# Fitting an antibody to the helices and loops of Immunity protein 53

Charged side chains, small hydrophobic patches and loop backbone lie close together at this site on Immunity protein 53, from Actinomycetes. A binder has to cover the nonpolar parts while replacing the hydrogen bonds that the polar parts would otherwise make with water.

The target sequence, which may be one domain of the protein: MDQATARQRWMQQHMTSWLRLAATLRSEGWEAQVTCEAAPVQVEGRLPSGERFYFRARHSDVSLGIGGEDPADIPEWEESESHEEASWLPATDGEAIIRRLALRYAGG

The starting antibody Fv: VH: QVQLQQSGPELVRPGVSVKISCKGSGYDILDGSIHWVKQSHAESLEWIGVIFPLYGRSNYNQKFKDKATMTVDISSSTAYLELARLTSEDSAIYYCARLEFGDPESLYWGQGTLVTVSS VL: DIVMTQTPKFLLVSAGDKVTITCKASQSLEIDLTWYQQKPGQSPKLLIYYADARATGVPDRFTGSGYGTDFTFTISTVQAEDLAVYFCQQMYNPPYTFGGGTKVEIK

Structure prediction before any mutation:
Amino acid sequence: MDQATARQRWMQQHMTSWLRLAATLRSEGWEAQVTCEAAPVQVEGRLPSGERFYFRARHSDVSLGIGGEDPADIPEWEESESHEEASWLPATDGEAIIRRLALRYAGG
Amino acid sequence: QVQLQQSGPELVRPGVSVKISCKGSGYDILDGSIHWVKQSHAESLEWIGVIFPLYGRSNYNQKFKDKATMTVDISSSTAYLELARLTSEDSAIYYCARLEFGDPESLYWGQGTLVTVSS
Amino acid sequence: DIVMTQTPKFLLVSAGDKVTITCKASQSLEIDLTWYQQKPGQSPKLLIYYADARATGVPDRFTGSGYGTDFTFTISTVQAEDLAVYFCQQMYNPPYTFGGGTKVEIK
């Protein structure tokens, strides 16, 4: 039983799951690209409504920032949530968080 | 049970415009996107654009920006492609295709509409 | 625009042969590449999405692989019913361009 082989397989599946999430968002009219596929997880792009977004999961927090003219800008709107081991966030949890926070931005 | 029914073939003279319809059933037109694709021969597919009825937004291939106009009538679940000032180079089969949000294998193609431009 | 270079353009094969088709993109697609089959007189049919995911009902002999710029589609043992034109399409960045197609004929 080789722990290094199991970790490599998990990392590849983790990477693939985030890439598939980005592809799903693109099919729904987002712009999205994974800028870091391991820890920490980062995805950036645009909402279907056109605003830039930046999602980051690191340490014990996940956050979605919306607004600004480039990725280096301070976002015009930002919300964070506590999440244990956010640096290794599964894409299924990330999808739920991204969609929930984006919906909160649109409603709020 | 998703179905896309396109309007019938068009035989037209140069300079005329045509409007192709793509009527959907078995789904909510707001829960997905409608793509339009041109096939000028068996080995040539070109993406024209996509319309997102929920957001009221379209994204056109720049090549077709002055040729094609995509619209949707939400109440009738019908998408339209209008082709302006036709030339012989516009002779092709035009497809609509629908993709449901969140389901990458929910891609369904209409049967195609043959447009023939003759002098 | 992302240029999709699809090879080969044409294959004449016997039933049971292995068919390999490649698509090369001018920039990274991550995994956002789709493969279609279009039989004579029919609309395109989705075979593979996200580079390697087989659509429901597509036989196991059809496989896809790749990441970034280099993608491969394979029919492991081609059958007479696989006579078609095959296309790739990138769905990463609009305009969502197609490869030039591969016509597969069975002798």

Binder residues are marked VH or VL and numbered sequentially along each chain. Unmarked residues belong to the target. All structures and binding effects here are inferred by computation, and none has been measured. Each candidate is built on the running best, initially the starting design, and compared with it.

## The VH loops and their VL neighbours

Q: What follows from combining VH Y55F and VH R57G in CDR-H2 with VL P94R in CDR-L3?

A: The candidate is less likely to bind, by the model. VH F55 rests against P48 as the tyrosine does, but VH G57 gives up the arginine's packing and backbone hydrogen bond with that proline. VL R94 adds a hydrogen bond to the G29 backbone, where its predecessor has no lasting contact. No single change can be blamed.

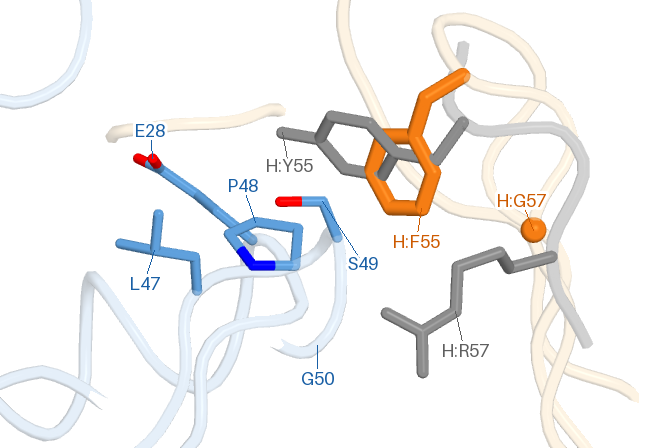
VH Y55F and VH R57G near target E28 and L47 to G50, with old side chains gray, new ones orange and target residues blue. Only one of the repeated predictions is pictured each time, with dashes for its possible hydrogen bonds; the description keeps to bonds found in a majority of the models.

Q: What does VH R57G do alone?

A: Predicted affinity is about the same. The contacts with P48 disappear, as does a hydrogen bond from VL Y50 to the T24 backbone. In this pose the arginine seems dispensable.

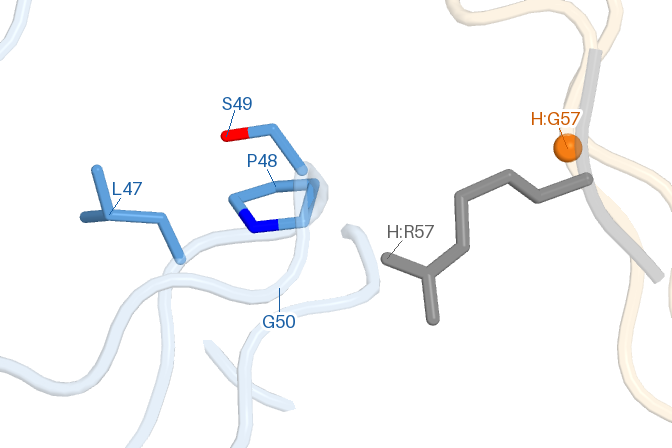
VH R57G beside target L47, P48, S49 and G50.

Q: How do VH Y55F and VL P94R fare with VH L99R in CDR-H3?

A: The model finds binding about as likely as before. VH F55 stays against P48, and VH R99 only grazes S27, like the leucine it replaces. VL R94 forms a salt bridge with E31, while VL Y92 loses its hydrogen bond to Q33, so gain and loss may cancel.

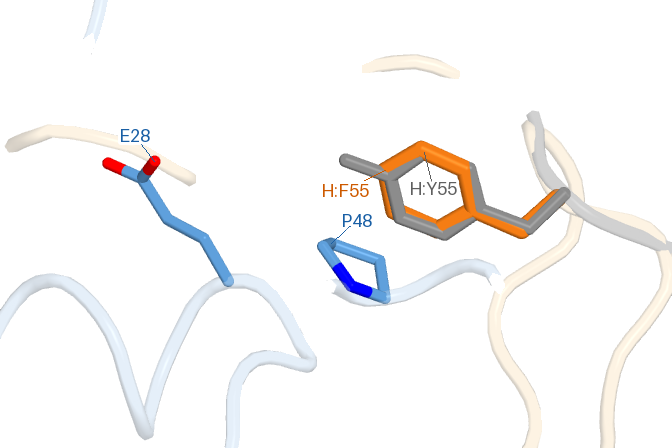
VH Y55F with target E28 and P48.

Q: What happens with VH Y55M, VL D32E in CDR-L1 and VL D52Q in CDR-L2?

A: These changes are expected to reduce affinity sharply. The candidate cannot be placed reliably, so only the old contacts offer clues. VH Y55 lies against P48, VL D32 touches A23 and pairs with R26, and VL D52 pairs with R20. Lengthening one acid and neutralizing the other may upset both salt bridges, though the methionine could also contribute.

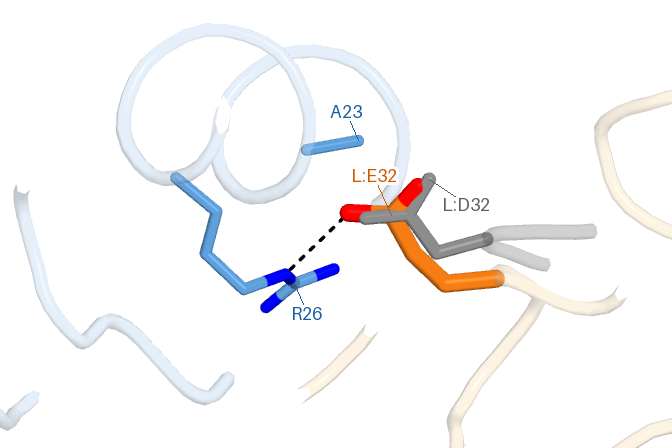
VL D32E with target A23 and R26.

Q: What is the effect of VH R57K?

A: No clear shift in affinity is predicted. Lysine keeps the positive charge and hydrogen-bonds to the backbone of both G29 and P48, but loses the arginine's packing against P48. Arginine, lysine and glycine all serve similarly in this pose.

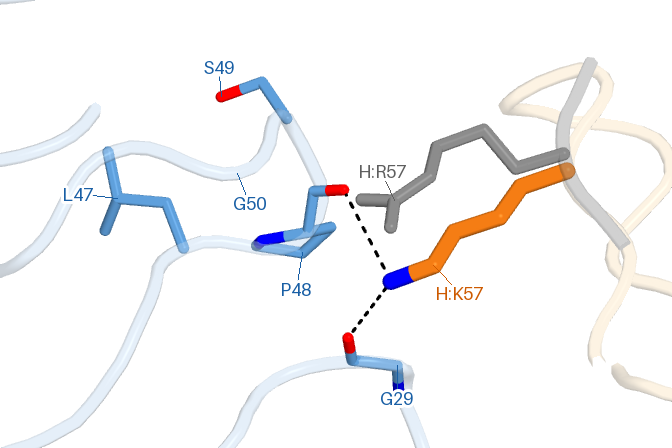
VH R57K near target G29 and L47 to G50.

Q: What comes of VH F52D in CDR-H2, together with VH L99R and VL P94R?

A: This candidate is more likely to bind, by the model, and becomes the running best, with all three changes carried forward. The pose shifts. VH F52 lies against E28 and G29, whereas VH D52 meets P48. VH R99 now hydrogen-bonds to S27 and presses against S27 and E28, and VL R94 pairs with E31.

Elsewhere, VH H35 gains a hydrogen bond to the S27 backbone, VH L54 reaches L103 and VH Y55 reaches S49. VH R57 loses its bond to the P48 backbone, and VL E30 loses its R26 salt bridge and its bond to the V34 backbone. Both new arginines also appear in an earlier neutral candidate, so removing the bulky phenylalanine may permit the shift, but no candidate isolates that change.

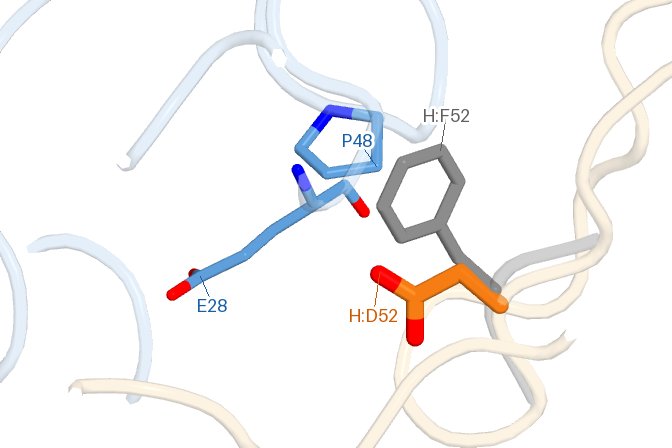
VH F52D with target E28 and P48, the old binder laid onto the new pose.

## Around the P48 loop and E28

Q: How does VH Y55F fare alone on this running best?

A: Removing the hydroxyl is expected to reduce affinity. The tyrosine touches P48, S49 and A106, while phenylalanine keeps only P48 and S49, and VH L54 loses L103. The cost plausibly comes from the loop's weaker hold on the helix bearing L103 and A106.

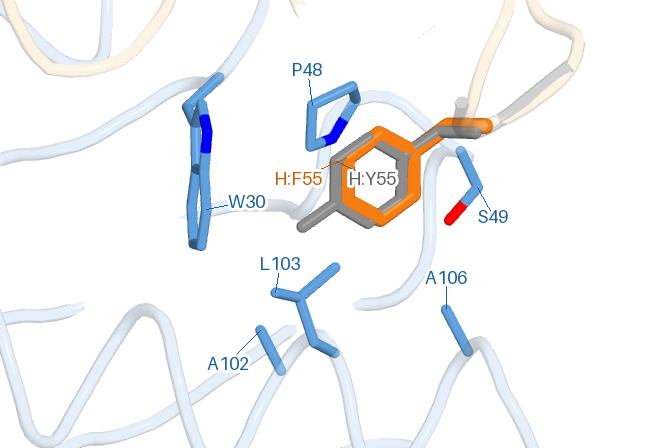
VH Y55F among target W30, P48, S49, A102, L103 and A106.

Q: What does VH R57G do in the shifted pose?

A: Here it is expected to enhance affinity, and the candidate becomes the running best. The arginine lies along P48, S49 and G50 and bonds to the S49 backbone, whereas glycine merely brushes P48 and S49. VH Y55, however, leaves S49 and gains W30, L47 and A102. A smaller, more flexible neighbour probably lets the ring settle into this hydrophobic patch. The same change is neutral in the starting design, so its value appears to depend on the pose.

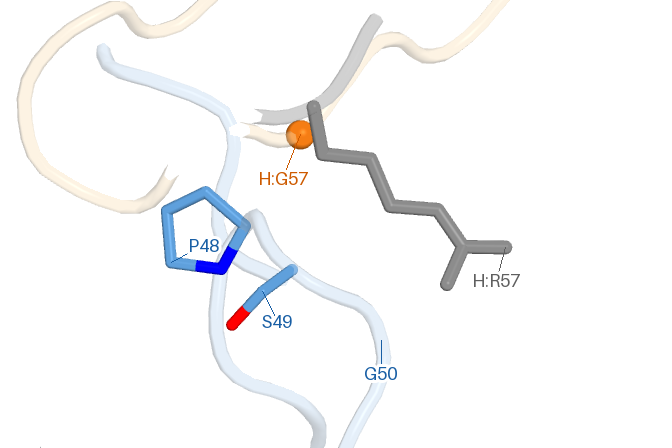
VH R57G beside target P48, S49 and G50.

Q: What about VH G102N in CDR-H3?

A: Modelled binding stays level. The backbone hydrogen bond to E28 needs no side chain and survives. Asparagine adds contact with the target's R99, while VH R99 loses its hydrogen bond to S27.

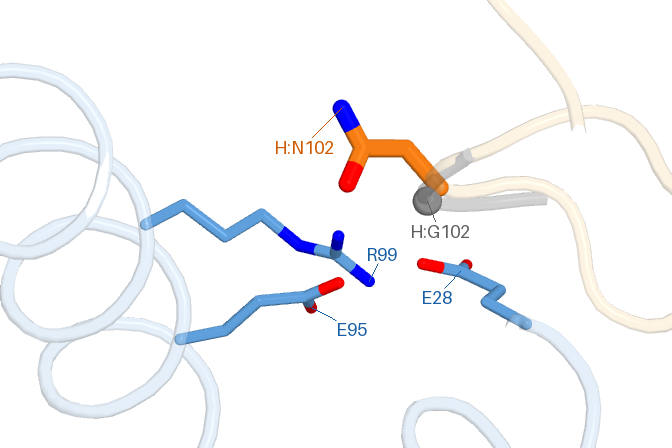
VH G102N with target E28, E95 and R99.

Q: What results from VH D52L?

A: By the model, binding becomes less likely. Leucine keeps the aspartate's contact with P48 and adds E28 and G29, but VH Y55 loses L47, A102 and A106. Like the original phenylalanine, a larger hydrophobic residue here may hold the loop away from that patch.

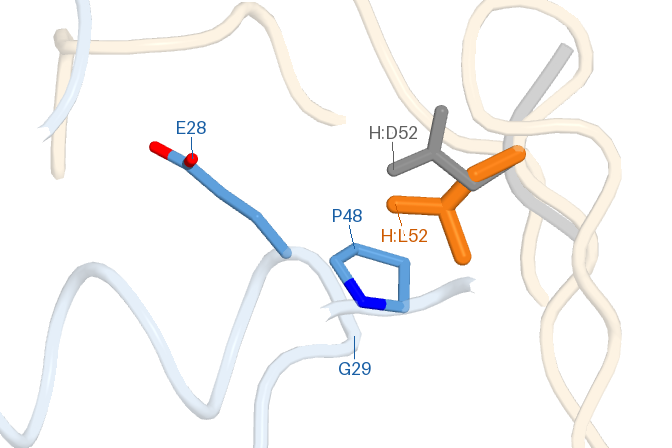
VH D52L with target E28, G29 and P48.

Q: How does the combination of VH L54V, VH E100K and VH G102Y compare?

A: Together they are expected to reduce affinity. The shorter VH V54 only skims L103, which leucine contacts properly, and VH Y55 loses L47. VH K100 remains as marginal to E28 as the glutamate, forming no salt bridge. VH Y102 keeps the backbone bond to E28 and adds contact with the target's R99. Looser hydrophobic packing is a plausible cause, but the changes are not tested separately.

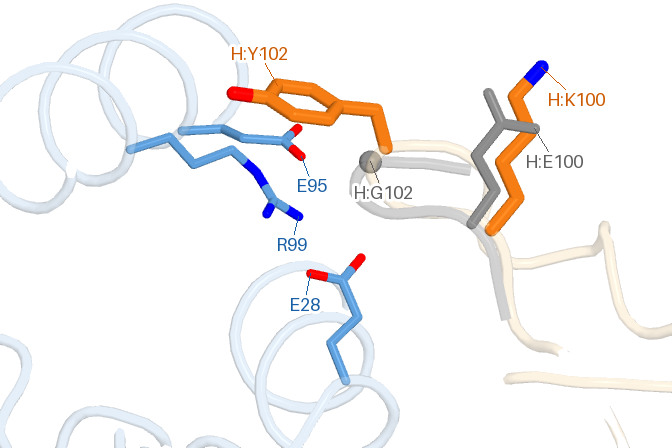
VH G102Y and VH E100K near target E28, E95 and R99.

## The R20 helix and the W30 patch

Q: What does VL Y50E in CDR-L2 do?

A: The candidate is far less likely to bind, by the model, and has no trustworthy placement. The tyrosine lies across R20 and A23 and hydrogen-bonds to T24 and the R20 backbone. Glutamate might seem to suit a nearby arginine, but it probably cannot replace the ring's broad surface, and it adds negative charge close to VL D52.

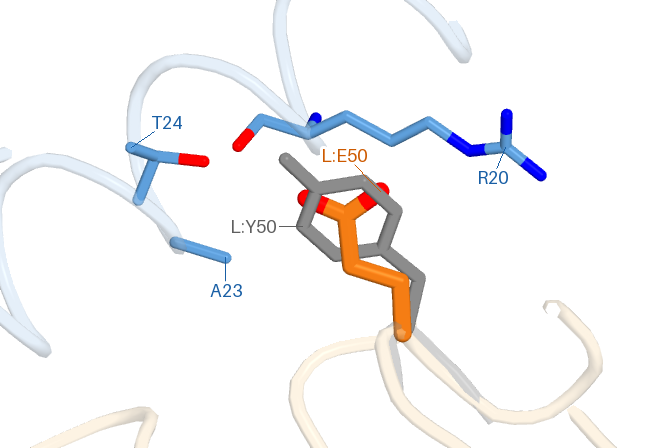
VL Y50E with target R20, A23 and T24, the variant laid onto the earlier design's pose.

Q: What does VH Y55F do with glycine at VH 57?

A: Expected affinity is essentially unchanged. Phenylalanine keeps the tyrosine's contacts with W30, L47, P48, A102 and A106. The earlier penalty accompanies lost helix contacts, and with the ring seated in this patch the hydroxyl seems unnecessary.

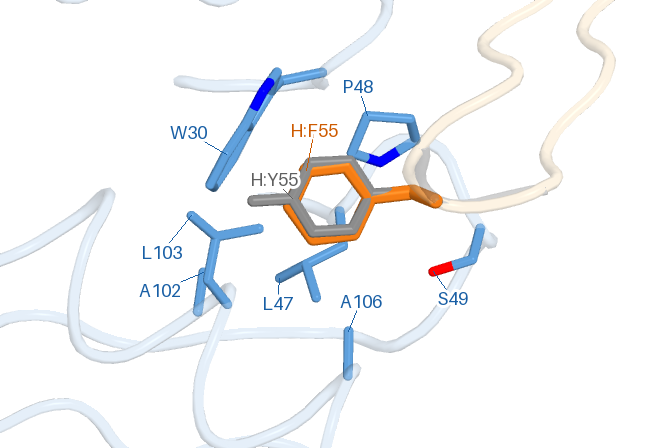
VH Y55F among target W30, L47, P48, S49, A102, L103 and A106.

Q: And VH Y55L?

A: The model rates it about as likely to bind as the running best. Leucine keeps W30 and P48, gives up L47, A102 and A106, and picks up L103. VH G56 also gains a backbone-to-backbone hydrogen bond with S49, which may help compensate. The patch appears to accept aliphatic as well as aromatic side chains.

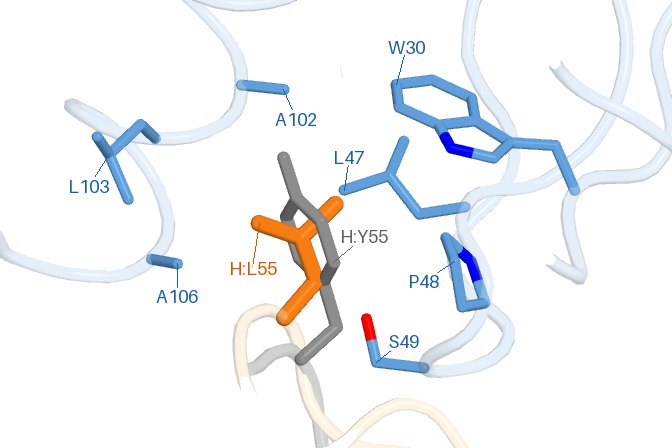
VH Y55L among target W30, L47, P48, S49, A102, L103 and A106.

Q: What follows from VH R99M?

A: Predicted affinity holds steady. Methionine cannot keep the arginine's hydrogen bond to S27, but it lies against both S27 and E28. VH Y55 gains L103, while VH S33 loses its bond to the E28 backbone. A long side chain seems sufficient here, even without a charge.

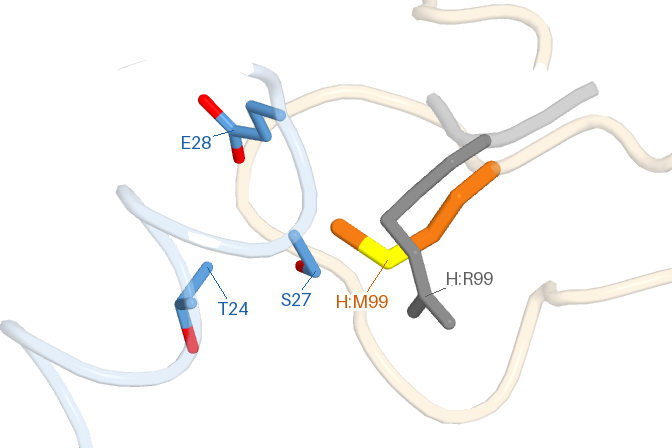
VH R99M with target T24, S27 and E28.

Q: What happens with VH D103E in CDR-H3, plus VL I31S and VL D32T in CDR-L1?

A: A large reduction in affinity is expected, and no dependable pose emerges. In the running best, VH D103 hardly reaches E28, VL I31 covers L19 and R20, and VL D32 touches A23 and pairs with R26. Serine offers less hydrophobic surface and threonine cannot form the salt bridge, so the VL changes are the likelier causes, though neither is isolated.

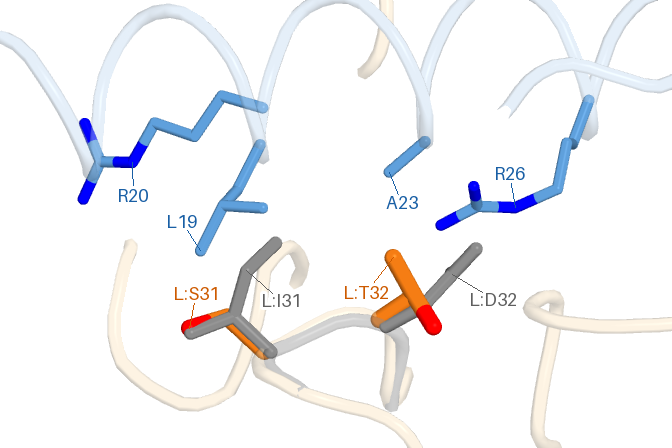
VL D32T and VL I31S with target L19, R20, A23 and R26, the variant laid onto the earlier design's pose.

## The whole interface

The best design overall carries VH F52D, VH R57G, VH L99R and VL P94R. By the model, it is far more likely to bind than the starting design, and its interface is predicted with confidence.

Its sequence: VH: QVQLQQSGPELVRPGVSVKISCKGSGYDILDGSIHWVKQSHAESLEWIGVIDPLYGGSNYNQKFKDKATMTVDISSSTAYLELARLTSEDSAIYYCARREFGDPESLYWGQGTLVTVSS VL: DIVMTQTPKFLLVSAGDKVTITCKASQSLEIDLTWYQQKPGQSPKLLIYYADARATGVPDRFTGSGYGTDFTFTISTVQAEDLAVYFCQQMYNRPYTFGGGTKVEIK

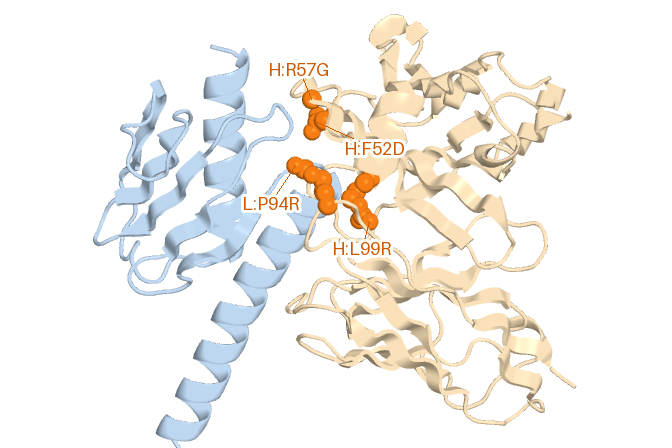
The final complex, with the target pale blue, the binder pale orange and side chains that differ from the start as orange spheres.

On the helix from L19 to R26, the predictions favor tyrosine at VL 50, a hydrophobic residue at VL 31, and aspartates at VL 32 and VL 52 facing R26 and R20. Every candidate that disturbs this group is predicted to bind far less well, although only VL Y50E is tested alone.

At the patch formed by W30, L47, P48, A102, L103 and A106, they favor leucine at VH 54 and a hydrophobic side chain at VH 55, where tyrosine, phenylalanine and leucine are comparable once VH 57 is glycine. That glycine and an aspartate at VH 52 appear to give the loop room to settle.

Between these regions, the preferred design pairs VL R94 with E31 and sets a long side chain, arginine or equally methionine, at VH 99 against S27. Hydrogen bonds to the target backbone from R26 to G29 support this stretch, and enlarging VH G102 brings no predicted benefit.

The predictions argue against an acid at VL 50, a large hydrophobic residue at VH 52, and extra contacts that come at the expense of VH 55's place in the hydrophobic patch.